# Mutating an antibody Fv against a bacterial cation transporter

The target is a bacterial cation transporter, possibly just one domain of it: MVFYRIKHHVPGRIKIEVPFIKGLSISALKELPPIPMPAGIKDVRPNPLTGSVVITYNHKDIDIVKYLEDIAFHLTTQNLMGTAGKIG

The starting Fv, numbered sequentially along each chain: VH: QVQLQQPGAELVKPGASVKMSCKASGYSFSFRPMTWVKQRPGQGLEWIGDILPLFGITNYNEKFKSKATLTVDTSSSTAYMQLRSLTSEDSAVYYCARPRLIFADPNDKGDYWGQGTSVTVSS VL: DIVLTQSPVSLAVSLGQRATISCRASESVYRSGINFMYWYQQKPGQAPKLLIYRASDLESGIPARFSGSGSRTDFTLTIHPVEADDVATYYCQQVFRGPRTFGGGTKLEIK

A model of the two together, with the target as the first chain:
């Protein structure tokens, strides 16, 4: 199981599949530890019914693919998202 | 207000198993990993492994993979570690901990440790 | 496994002086601006207590006389000025890759 998969990406908007959140309640989503939100990230919209997350961002300010890789590394090394040793 | 409560001592016989508890309170138990650490008398700290309670996902130090089993009961906010096939080398204090996250989140409440369970394996 | 080698094994420091404790990692623990290194203090009969995270960030409630420095493989914990309350054993720990290993410890005593 990988932490996330890119489903759709255009400059400024990326949709990823995050199996970890599928089936979580809204209250459970609020209990998740916060992730870093650097200045180039505009909005993060999780959908626990589908397990997807849509991120809108300023493509000139942030390399969104590298941001996602760094987040996945941090979450995996801290055992926060249930995917031991897999990034990717 | 975060607390991790461990029993103080366990006296066990060689070859037996012991299962010790770590009762958590004051934080969202399911969403933070629980870490287990061994310390023999007069010795340093050894990382045994951790468990994320939400799905029971574990990471083990290979040294302990045949010795220790980590589990949780989320309904009681309690983590467990079972040690099997006990020998004198297993006599130690065993800590549970909820570590500080590496992220730069100033609202993280820090790291918290139980007071440790002293396991004595006697012949 | 990433091996952490601490030096010295023990040291004695006069009150008010500087204590310097080294931790060397067998592999880099650095990624994207973060050093995945913690420093702990453990007093006899007590659980470890976090002092420093990310190699140099002081944990809330820890006195400013504790500081951490270094990067990638070479790290230092500095205590200045040393006070009587600092008698303890100090451990580094990397959290870059499993197993999340500790250094062997450095025992600080008052001379």
């Amino acid at each position: 199981m990988v932490f996330y998969r890119i489903k759709h990406h255009v400059p400024g908007r990326i949709k990823i599949e995050v199996p970890f959140i599928k089936g979580l309640s809204i209250s459970a989503l609020k209990e998740l530890p916060p992730i870093p939100m650097p200045a180039g990230i505009k909005d993060v919209r999780p959908n626990p019914l589908t397990g997807s997350v849509v991120i809108t961002y300023n493509h000139k300010d942030i390399d969104i693919v590298k941001y996602l890789e760094d987040i996945a590394f941090h979450l995996t090394t801290q055992n926060l998202m249930g995917t031991a040793g897999k990034i990717g | 207000q975060v607390q991790l409560q461990q029993p103080g001592a366990e006296l066990v016989k060689p070859g037996a198993s012991v299962k010790m508890s770590c009762k958590a309170s004051g934080y969202s138990f399911s969403f933070r990993p629980m870490t287990w650490v061994k310390q023999r008398p007069g010795q340093g700290l050894e990382w045994i492994g951790d468990i994320l309670p939400l799905f029971g996902i574990t990471n083990y130090n290979e040294k302990f993979k045949s010795k220790a089993t980590l589990t949780v009961d989320t309904s009681s906010s309690t983590a467990y570690m079972q040690l099997r096939s006990l020998t004198s080398e297993d006599s130690a204090v065993y800590y549970c901990a909820r570590p500080r996250l590496i992220f730069a989140d100033p609202n993280d409440k820090g790291d918290y440790w139980g007071q440790g369970t002293s396991v004595t394996v006697s012949s | 496994d990433i091996v952490l080698t601490q030096s010295p094994v023990s040291l004695a420091v006069s009150l008010g002086q500087r204590a310097t404790i080294s931790c060397r990692a067998s592999e880099s623990v650095y990624r994207s601006g973060i050093n995945f290194m913690y420093w702990y203090q453990q007093k006899p009969g007590q659980a470890p207590k976090l002092l420093i995270y990310r190699a140099s960030d002081l944990e809330s409630g820890i006195p400013a006389r504790f500081s951490g420095s270094g990067s990638r493989t070479d790290f230092t914990l500095t205590i200045h000025p040393v006070e009587a309350d600092d008698v303890a054993t100090y451990y580094c720990q990397q959290v870059f890759r499993g197993p999340r290993t500790f250094g062997g410890g450095t025992k600080l005593e008052i001379k």

Every structure and every effect on binding described here is a computed prediction, not a measurement.

## Step 1: heavy D50->E, light S32->G

Heavy D50 lies against target N79 and hydrogen-bonds to it, while light S32 hydrogen-bonds to target K66 and D70. With both mutated, the Fv is likely a far poorer binder than its parent, the best design so far, which here is the starting one. No reliable pose emerges. Glutamate may overreach N79 and glycine has no hydroxyl to offer, but we cannot apportion the blame.

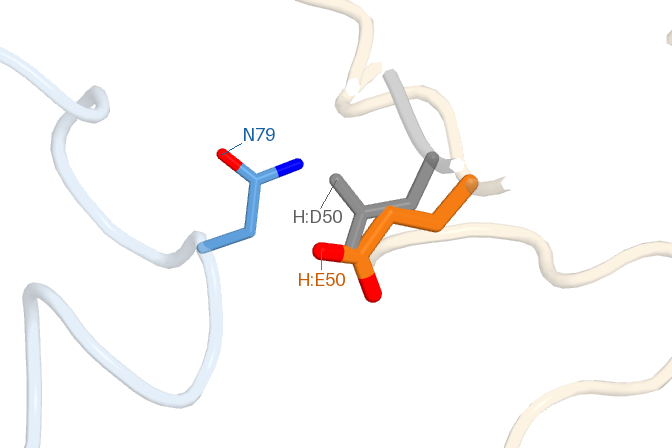
Heavy D50->E beside target N79, with the old side chain gray, the new one orange and target residues blue. Throughout, dashed lines are the polar contacts of just the one model drawn; the text counts only contacts that most of the models share.

## Step 2: heavy L54->H, light F36->I

Heavy L54 rests on target F20, and light F36 on target F73 and H74. In this variant, predicted recognition of the target is better, and it becomes the parent. Heavy H54 now meets target L24, light I36 keeps only H74, and heavy D50 loses its packing against N79. These contacts do not explain the gain, and either mutation could be responsible.

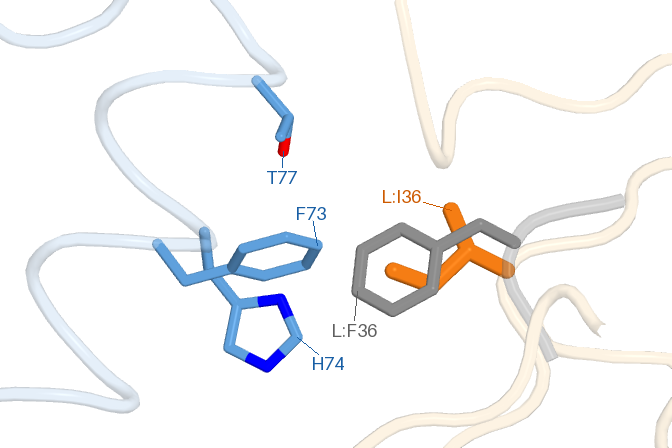
Light F36->I with target F73, H74 and T77.

## Step 3: heavy L52->F, light Y38->W

In the parent, heavy L52 contacts target F20, N79 and L80, and light Y38 grazes target Q78. Following these mutations, the modelled complex shows essentially unchanged binding, so the parent stays. Heavy F52 has the same three partners and light W38 has no consistent one. The extra bulk seems to fit without reaching anything new.

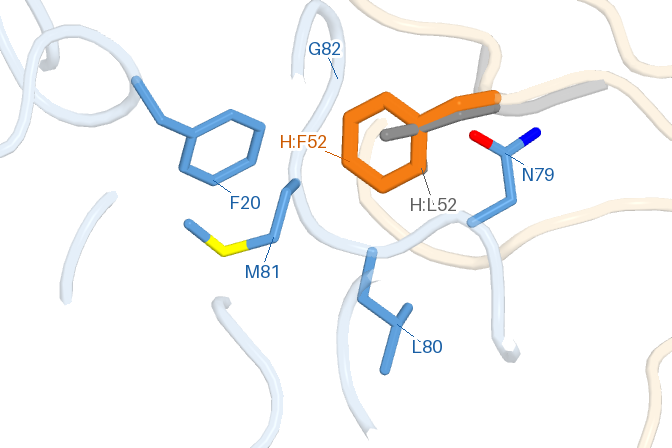
Heavy L52->F with target F20, N79, L80, M81 and G82.

## Step 4: light I34->D

Light I34, in CDR-L1, only brushes target H74. Predicted engagement by the aspartate variant persists at about the same level, and the mutation is not kept. Light D34 is just as marginal a contact, which probably explains why trading a hydrophobe for a charge matters so little.

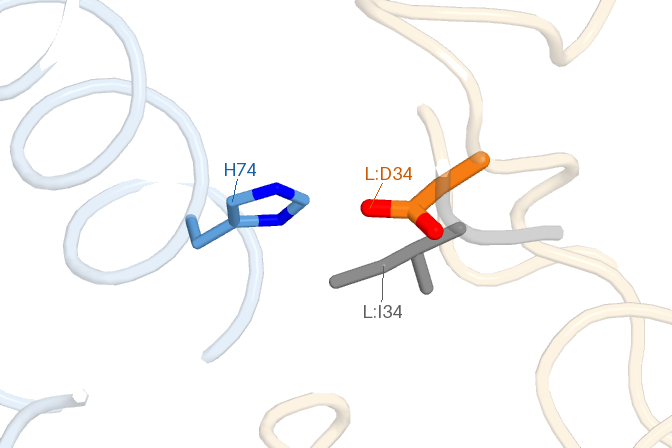
Light I34->D near target H74.

## Step 5: heavy L101->T

Heavy L101, in CDR-H3, lies across target P33 and L80. The threonine variant is expected to engage the target about as strongly as the parent, which we retain. The shorter side chain keeps L80 and lets go of P33. Among other shifts, heavy R32 gains a hydrogen bond to the backbone of target E31, which may offset the loss.

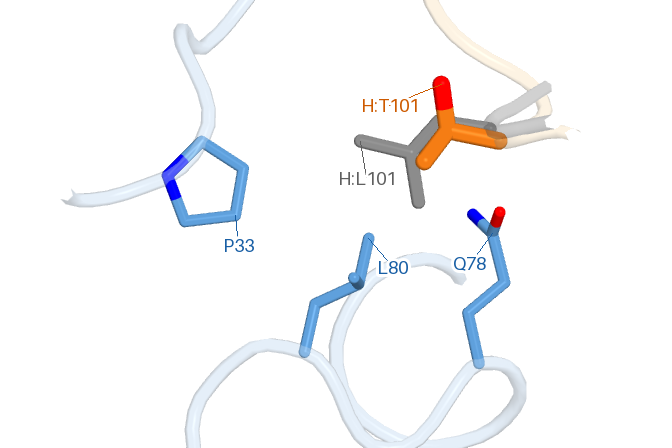
Heavy L101->T with target P33, Q78 and L80.

## Step 6: heavy S28->G

Heavy S28 sits against target E31 and hydrogen-bonds to it. With glycine in place, the binder roughly matches the parent in predicted binding and does not replace it. Heavy G28 makes no lasting contact. The bond seems worth little, perhaps because water serves the glutamate just as well.

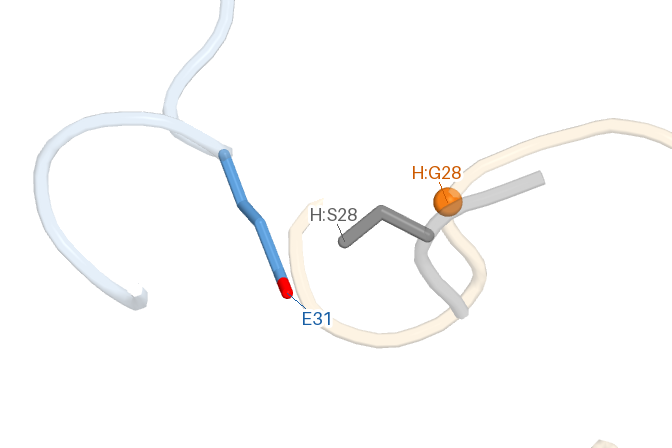
Heavy S28->G beside target E31.

## Step 7: light R31->S

Light R31 forms a salt bridge with target D70 and leans on target F73. Serine here likely makes a far poorer binder, and the parent stands. Light S31 still touches F73, but the salt bridge is gone, and neighbouring light S32 loses its bond to target K66. The arginine appears to anchor this stretch of CDR-L1 to the target helix.

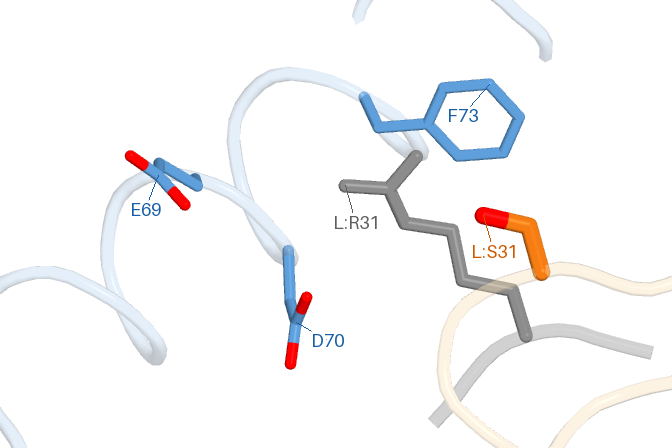
Light R31->S with target E69, D70 and F73.

## Step 8: light S32->D

Light S32 bridges target K66 and D70 through hydrogen bonds. In the aspartate variant, predicted recognition is much poorer, so we discard it. The Fv finds no convincing pose. A small neutral hydroxyl can serve both a lysine and an aspartate, whereas a carboxylate might suit K66 but would probably repel D70.

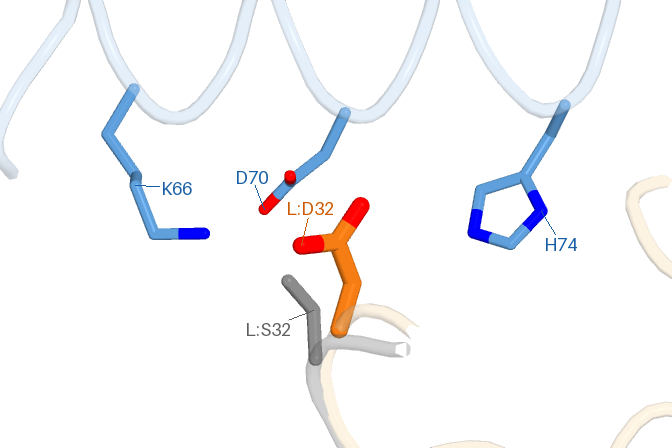
Light S32->D, laid onto the parent's pose, with target K66, D70 and H74.

## Step 9: heavy R100->H

Heavy R100, in CDR-H3, makes only glancing contact with target Q78. Following the change to histidine, the complex shows severely impaired binding in the prediction, and the parent is kept. No dependable pose remains, which so faint a contact cannot explain. The arginine may instead support the shape of the loop.

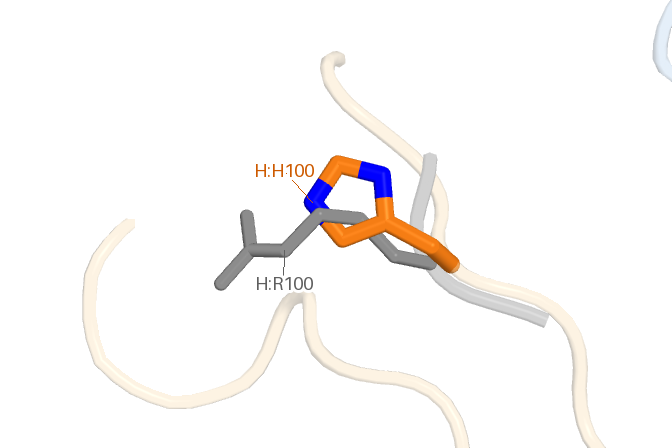
Heavy R100->H, laid onto the parent's pose, with no target residue close enough to draw.

## Step 10: light R31->K

Lysine preserves the charge of light R31, the residue that pairs with target D70 and contacts F73. Predicted engagement wanes, though less than with serine, and the parent stays. Light K31 retains F73 but forms no salt bridge. Positive charge alone seems insufficient, and the reach and forked hydrogen bonding of the guanidinium are probably what D70 needs.

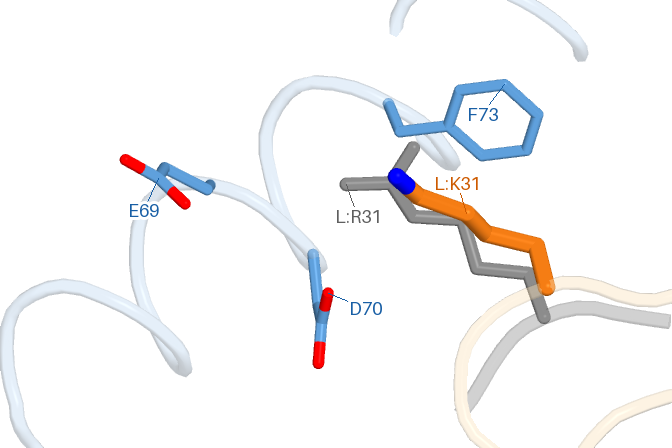
Light R31->K with target E69, D70 and F73.

## Step 11: heavy F31->A, light S32->A

Heavy F31 nestles among target L24, A28, E31 and L32, and light S32 bonds to target K66 and D70. The double alanine variant is predicted to engage far less strongly than the parent and is dropped. It has no trustworthy pose. One mutation would empty a largely hydrophobic patch and the other removes a hydroxyl, so either could be the cause.

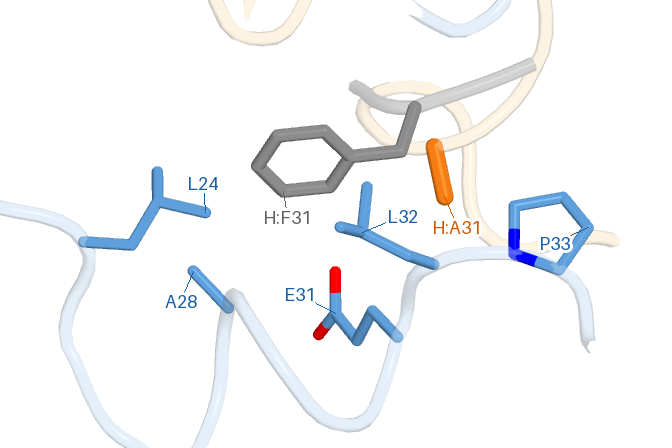
Heavy F31->A with target L24, A28, E31, L32 and P33.

## Step 12: heavy F31->Q, light Y38->L

Heavy F31 covers that same patch around target L24 and L32, while light Y38 scarcely reaches target Q78. With glutamine and leucine in place, the binder badly underperforms the parent in the prediction and is set aside. Again there is no credible pose. I suspect the loss of the phenyl ring, since a polar amide suits those leucines poorly, but light L38 could contribute too.

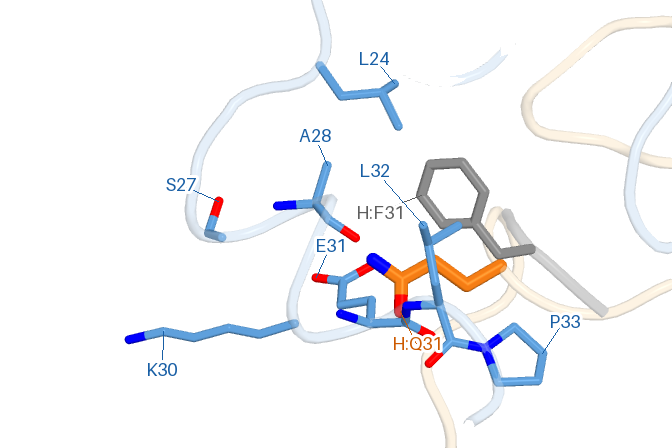
Heavy F31->Q, laid onto the parent's pose, with target L24, S27, A28, K30, E31, L32 and P33.

## Step 13: heavy S30->K, light F96->Y

Heavy S30 has no regular partner on the target, and light F96 lies on target F73. The double mutant is likely on par with the parent, which carries on. Heavy K30 just skims target E31, without a salt bridge, and light Y96 keeps F73. The ring presumably does the work, with the added hydroxyl merely tolerated.

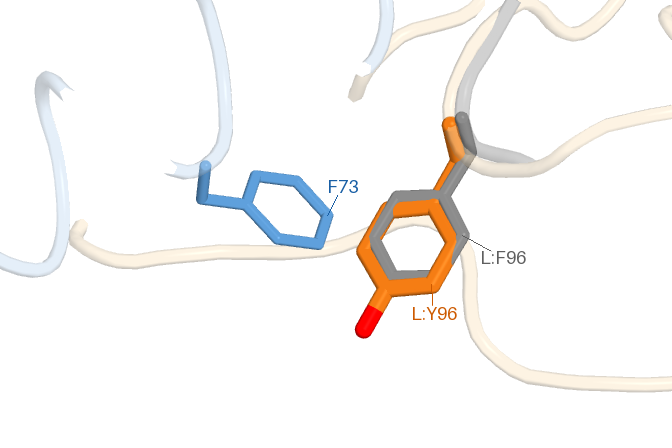
Light F96->Y against target F73.

## Step 14: heavy P33->I, light R31->L

Heavy P33 contacts target N79 and L80, and light R31 holds target D70 and F73. In this variant, computed recognition is much poorer, so neither mutation is kept. The pose is too uncertain to read. Leucine cannot pair with D70, which on the evidence of serine and lysine may be reason enough, leaving the effect of heavy I33 unknown.

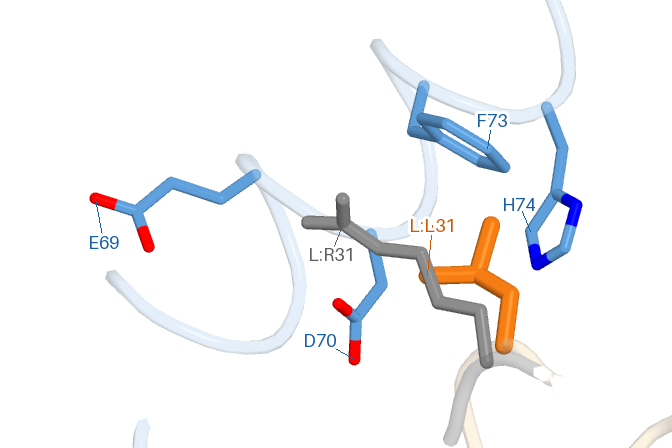
Light R31->L, laid onto the parent's pose, with target E69, D70, F73 and H74.

## Step 15: heavy F103->Q, light S32->H

Heavy F103 fits against target P36, H74 and L75, and light S32 sits between target K66 and D70. Following both mutations, the complex shows sharply impaired predicted binding, and the parent remains. No well-defined pose survives. Glutamine gives up aromatic packing and histidine may crowd the serine's site. Every variant lacking light S32 has fared badly, so we cannot pin this on heavy Q103.

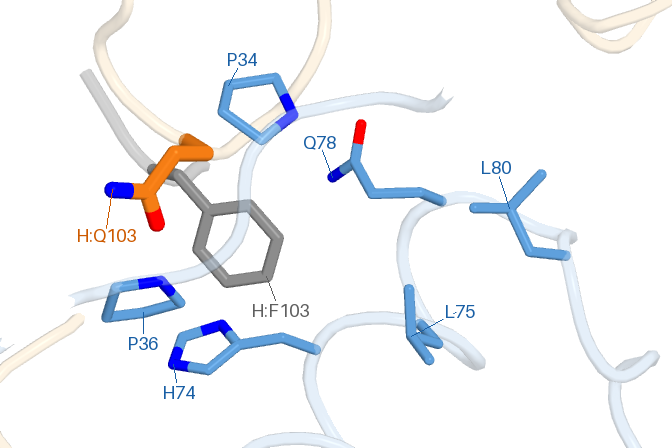
Heavy F103->Q with target P34, P36, H74, L75, Q78 and L80.

## Step 16: light I36->Y, light V95->T

Light I36 contacts target H74, and light V95 lies at the fringe of target T77. Predicted engagement by this variant intensifies, making it the new parent. Light Y36 puts a ring back on target F73, and light T95 hydrogen-bonds to target Q78, while heavy I102 gives up its backbone bond to that glutamine. Threonine keeps valine's shape and adds a hydroxyl, which plausibly suits the amide, though the two mutations cannot be credited separately.

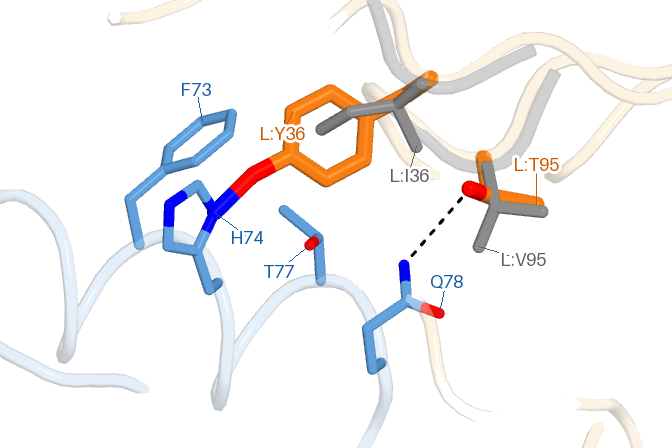
Light I36->Y and V95->T with target F73, H74, T77 and Q78.

## Step 17: heavy F55->K

Heavy F55, in CDR-H2, rests against target F20. The lysine variant is predicted to engage the target more strongly than the parent, and takes its place. Heavy K55 itself makes no persistent contact, but heavy F31, L52 and H54 all gain packing on F20, with L52 leaving target L80 and H54 leaving target L24. The benefit is probably indirect, as removing one ring lets its neighbours close around F20.

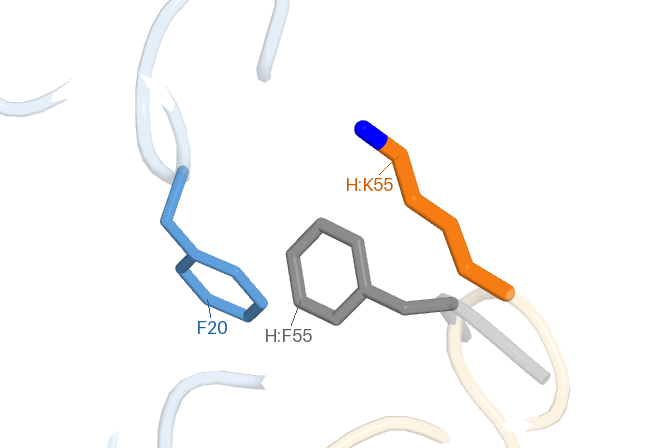
Heavy F55->K near target F20.

## Step 18: heavy S28->G

In the current parent, heavy S28 still hydrogen-bonds to target E31. With glycine in place, the binder about matches the parent in modelled binding, so the serine stays. The contact disappears as it did in step 6, suggesting that this bond is dispensable in both backgrounds.

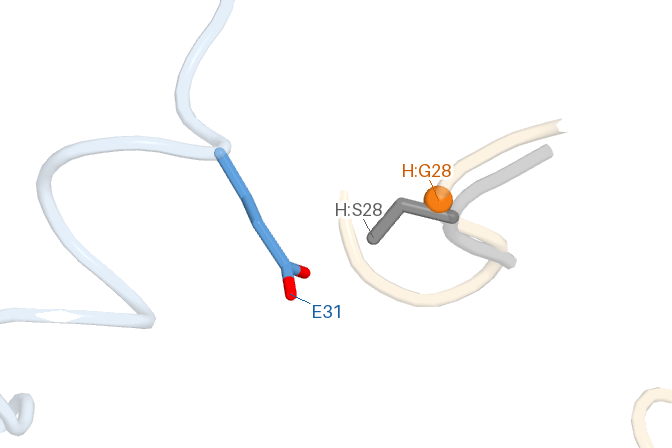
Heavy S28->G next to target E31.

## The resulting design

The best design overall comes from step 17. It carries heavy L54->H and F55->K with light F36->Y and V95->T, has a confidently modelled interface, and is predicted to bind far better than the starting Fv.

Its sequences are: VH: QVQLQQPGAELVKPGASVKMSCKASGYSFSFRPMTWVKQRPGQGLEWIGDILPHKGITNYNEKFKSKATLTVDTSSSTAYMQLRSLTSEDSAVYYCARPRLIFADPNDKGDYWGQGTSVTVSS VL: DIVLTQSPVSLAVSLGQRATISCRASESVYRSGINYMYWYQQKPGQAPKLLIYRASDLESGIPARFSGSGSRTDFTLTIHPVEADDVATYYCQQTFRGPRTFGGGTKLEIK

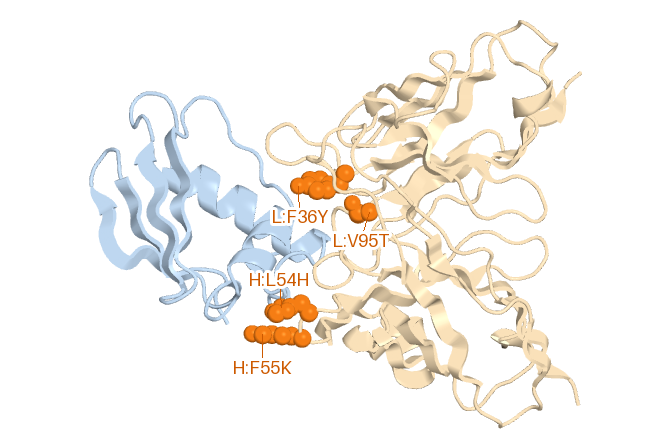
The whole final complex, with the target pale blue, the binder pale orange and side chains that differ from the start as orange spheres.

## What this target wants from a binder

The predictions most clearly favor arginine at light 31, paired with target D70, and serine at light 32, bridging target K66 and D70. Avoid even lysine at the first and an acid at the second. Along the same helix, they favor aromatics at light 36 and 96 around target F73, with light Y36 also bonding to target H74 in the final model. Light T95 offers a hydroxyl to target Q78, although its benefit is seen only together with Y36.

On the heavy chain, the predictions favor nonpolar packing around target F20, shared by F31, L52 and H54, with lysine preferred to phenylalanine at 55. Heavy F31 also covers target L24, A28 and L32, heavy F103 meets target P36 and H74, and heavy D50 and P33 attend to target N79 and L80. These four are prudent to keep, though each is changed only alongside another mutation. Heavy R100 is best left alone too, despite its minimal contact.

Heavy 28, 30 and 101 and light 34 accept the substitutions tried with little predicted effect, as do the larger aromatics at heavy 52 and light 96, but none of those variants improves on its parent.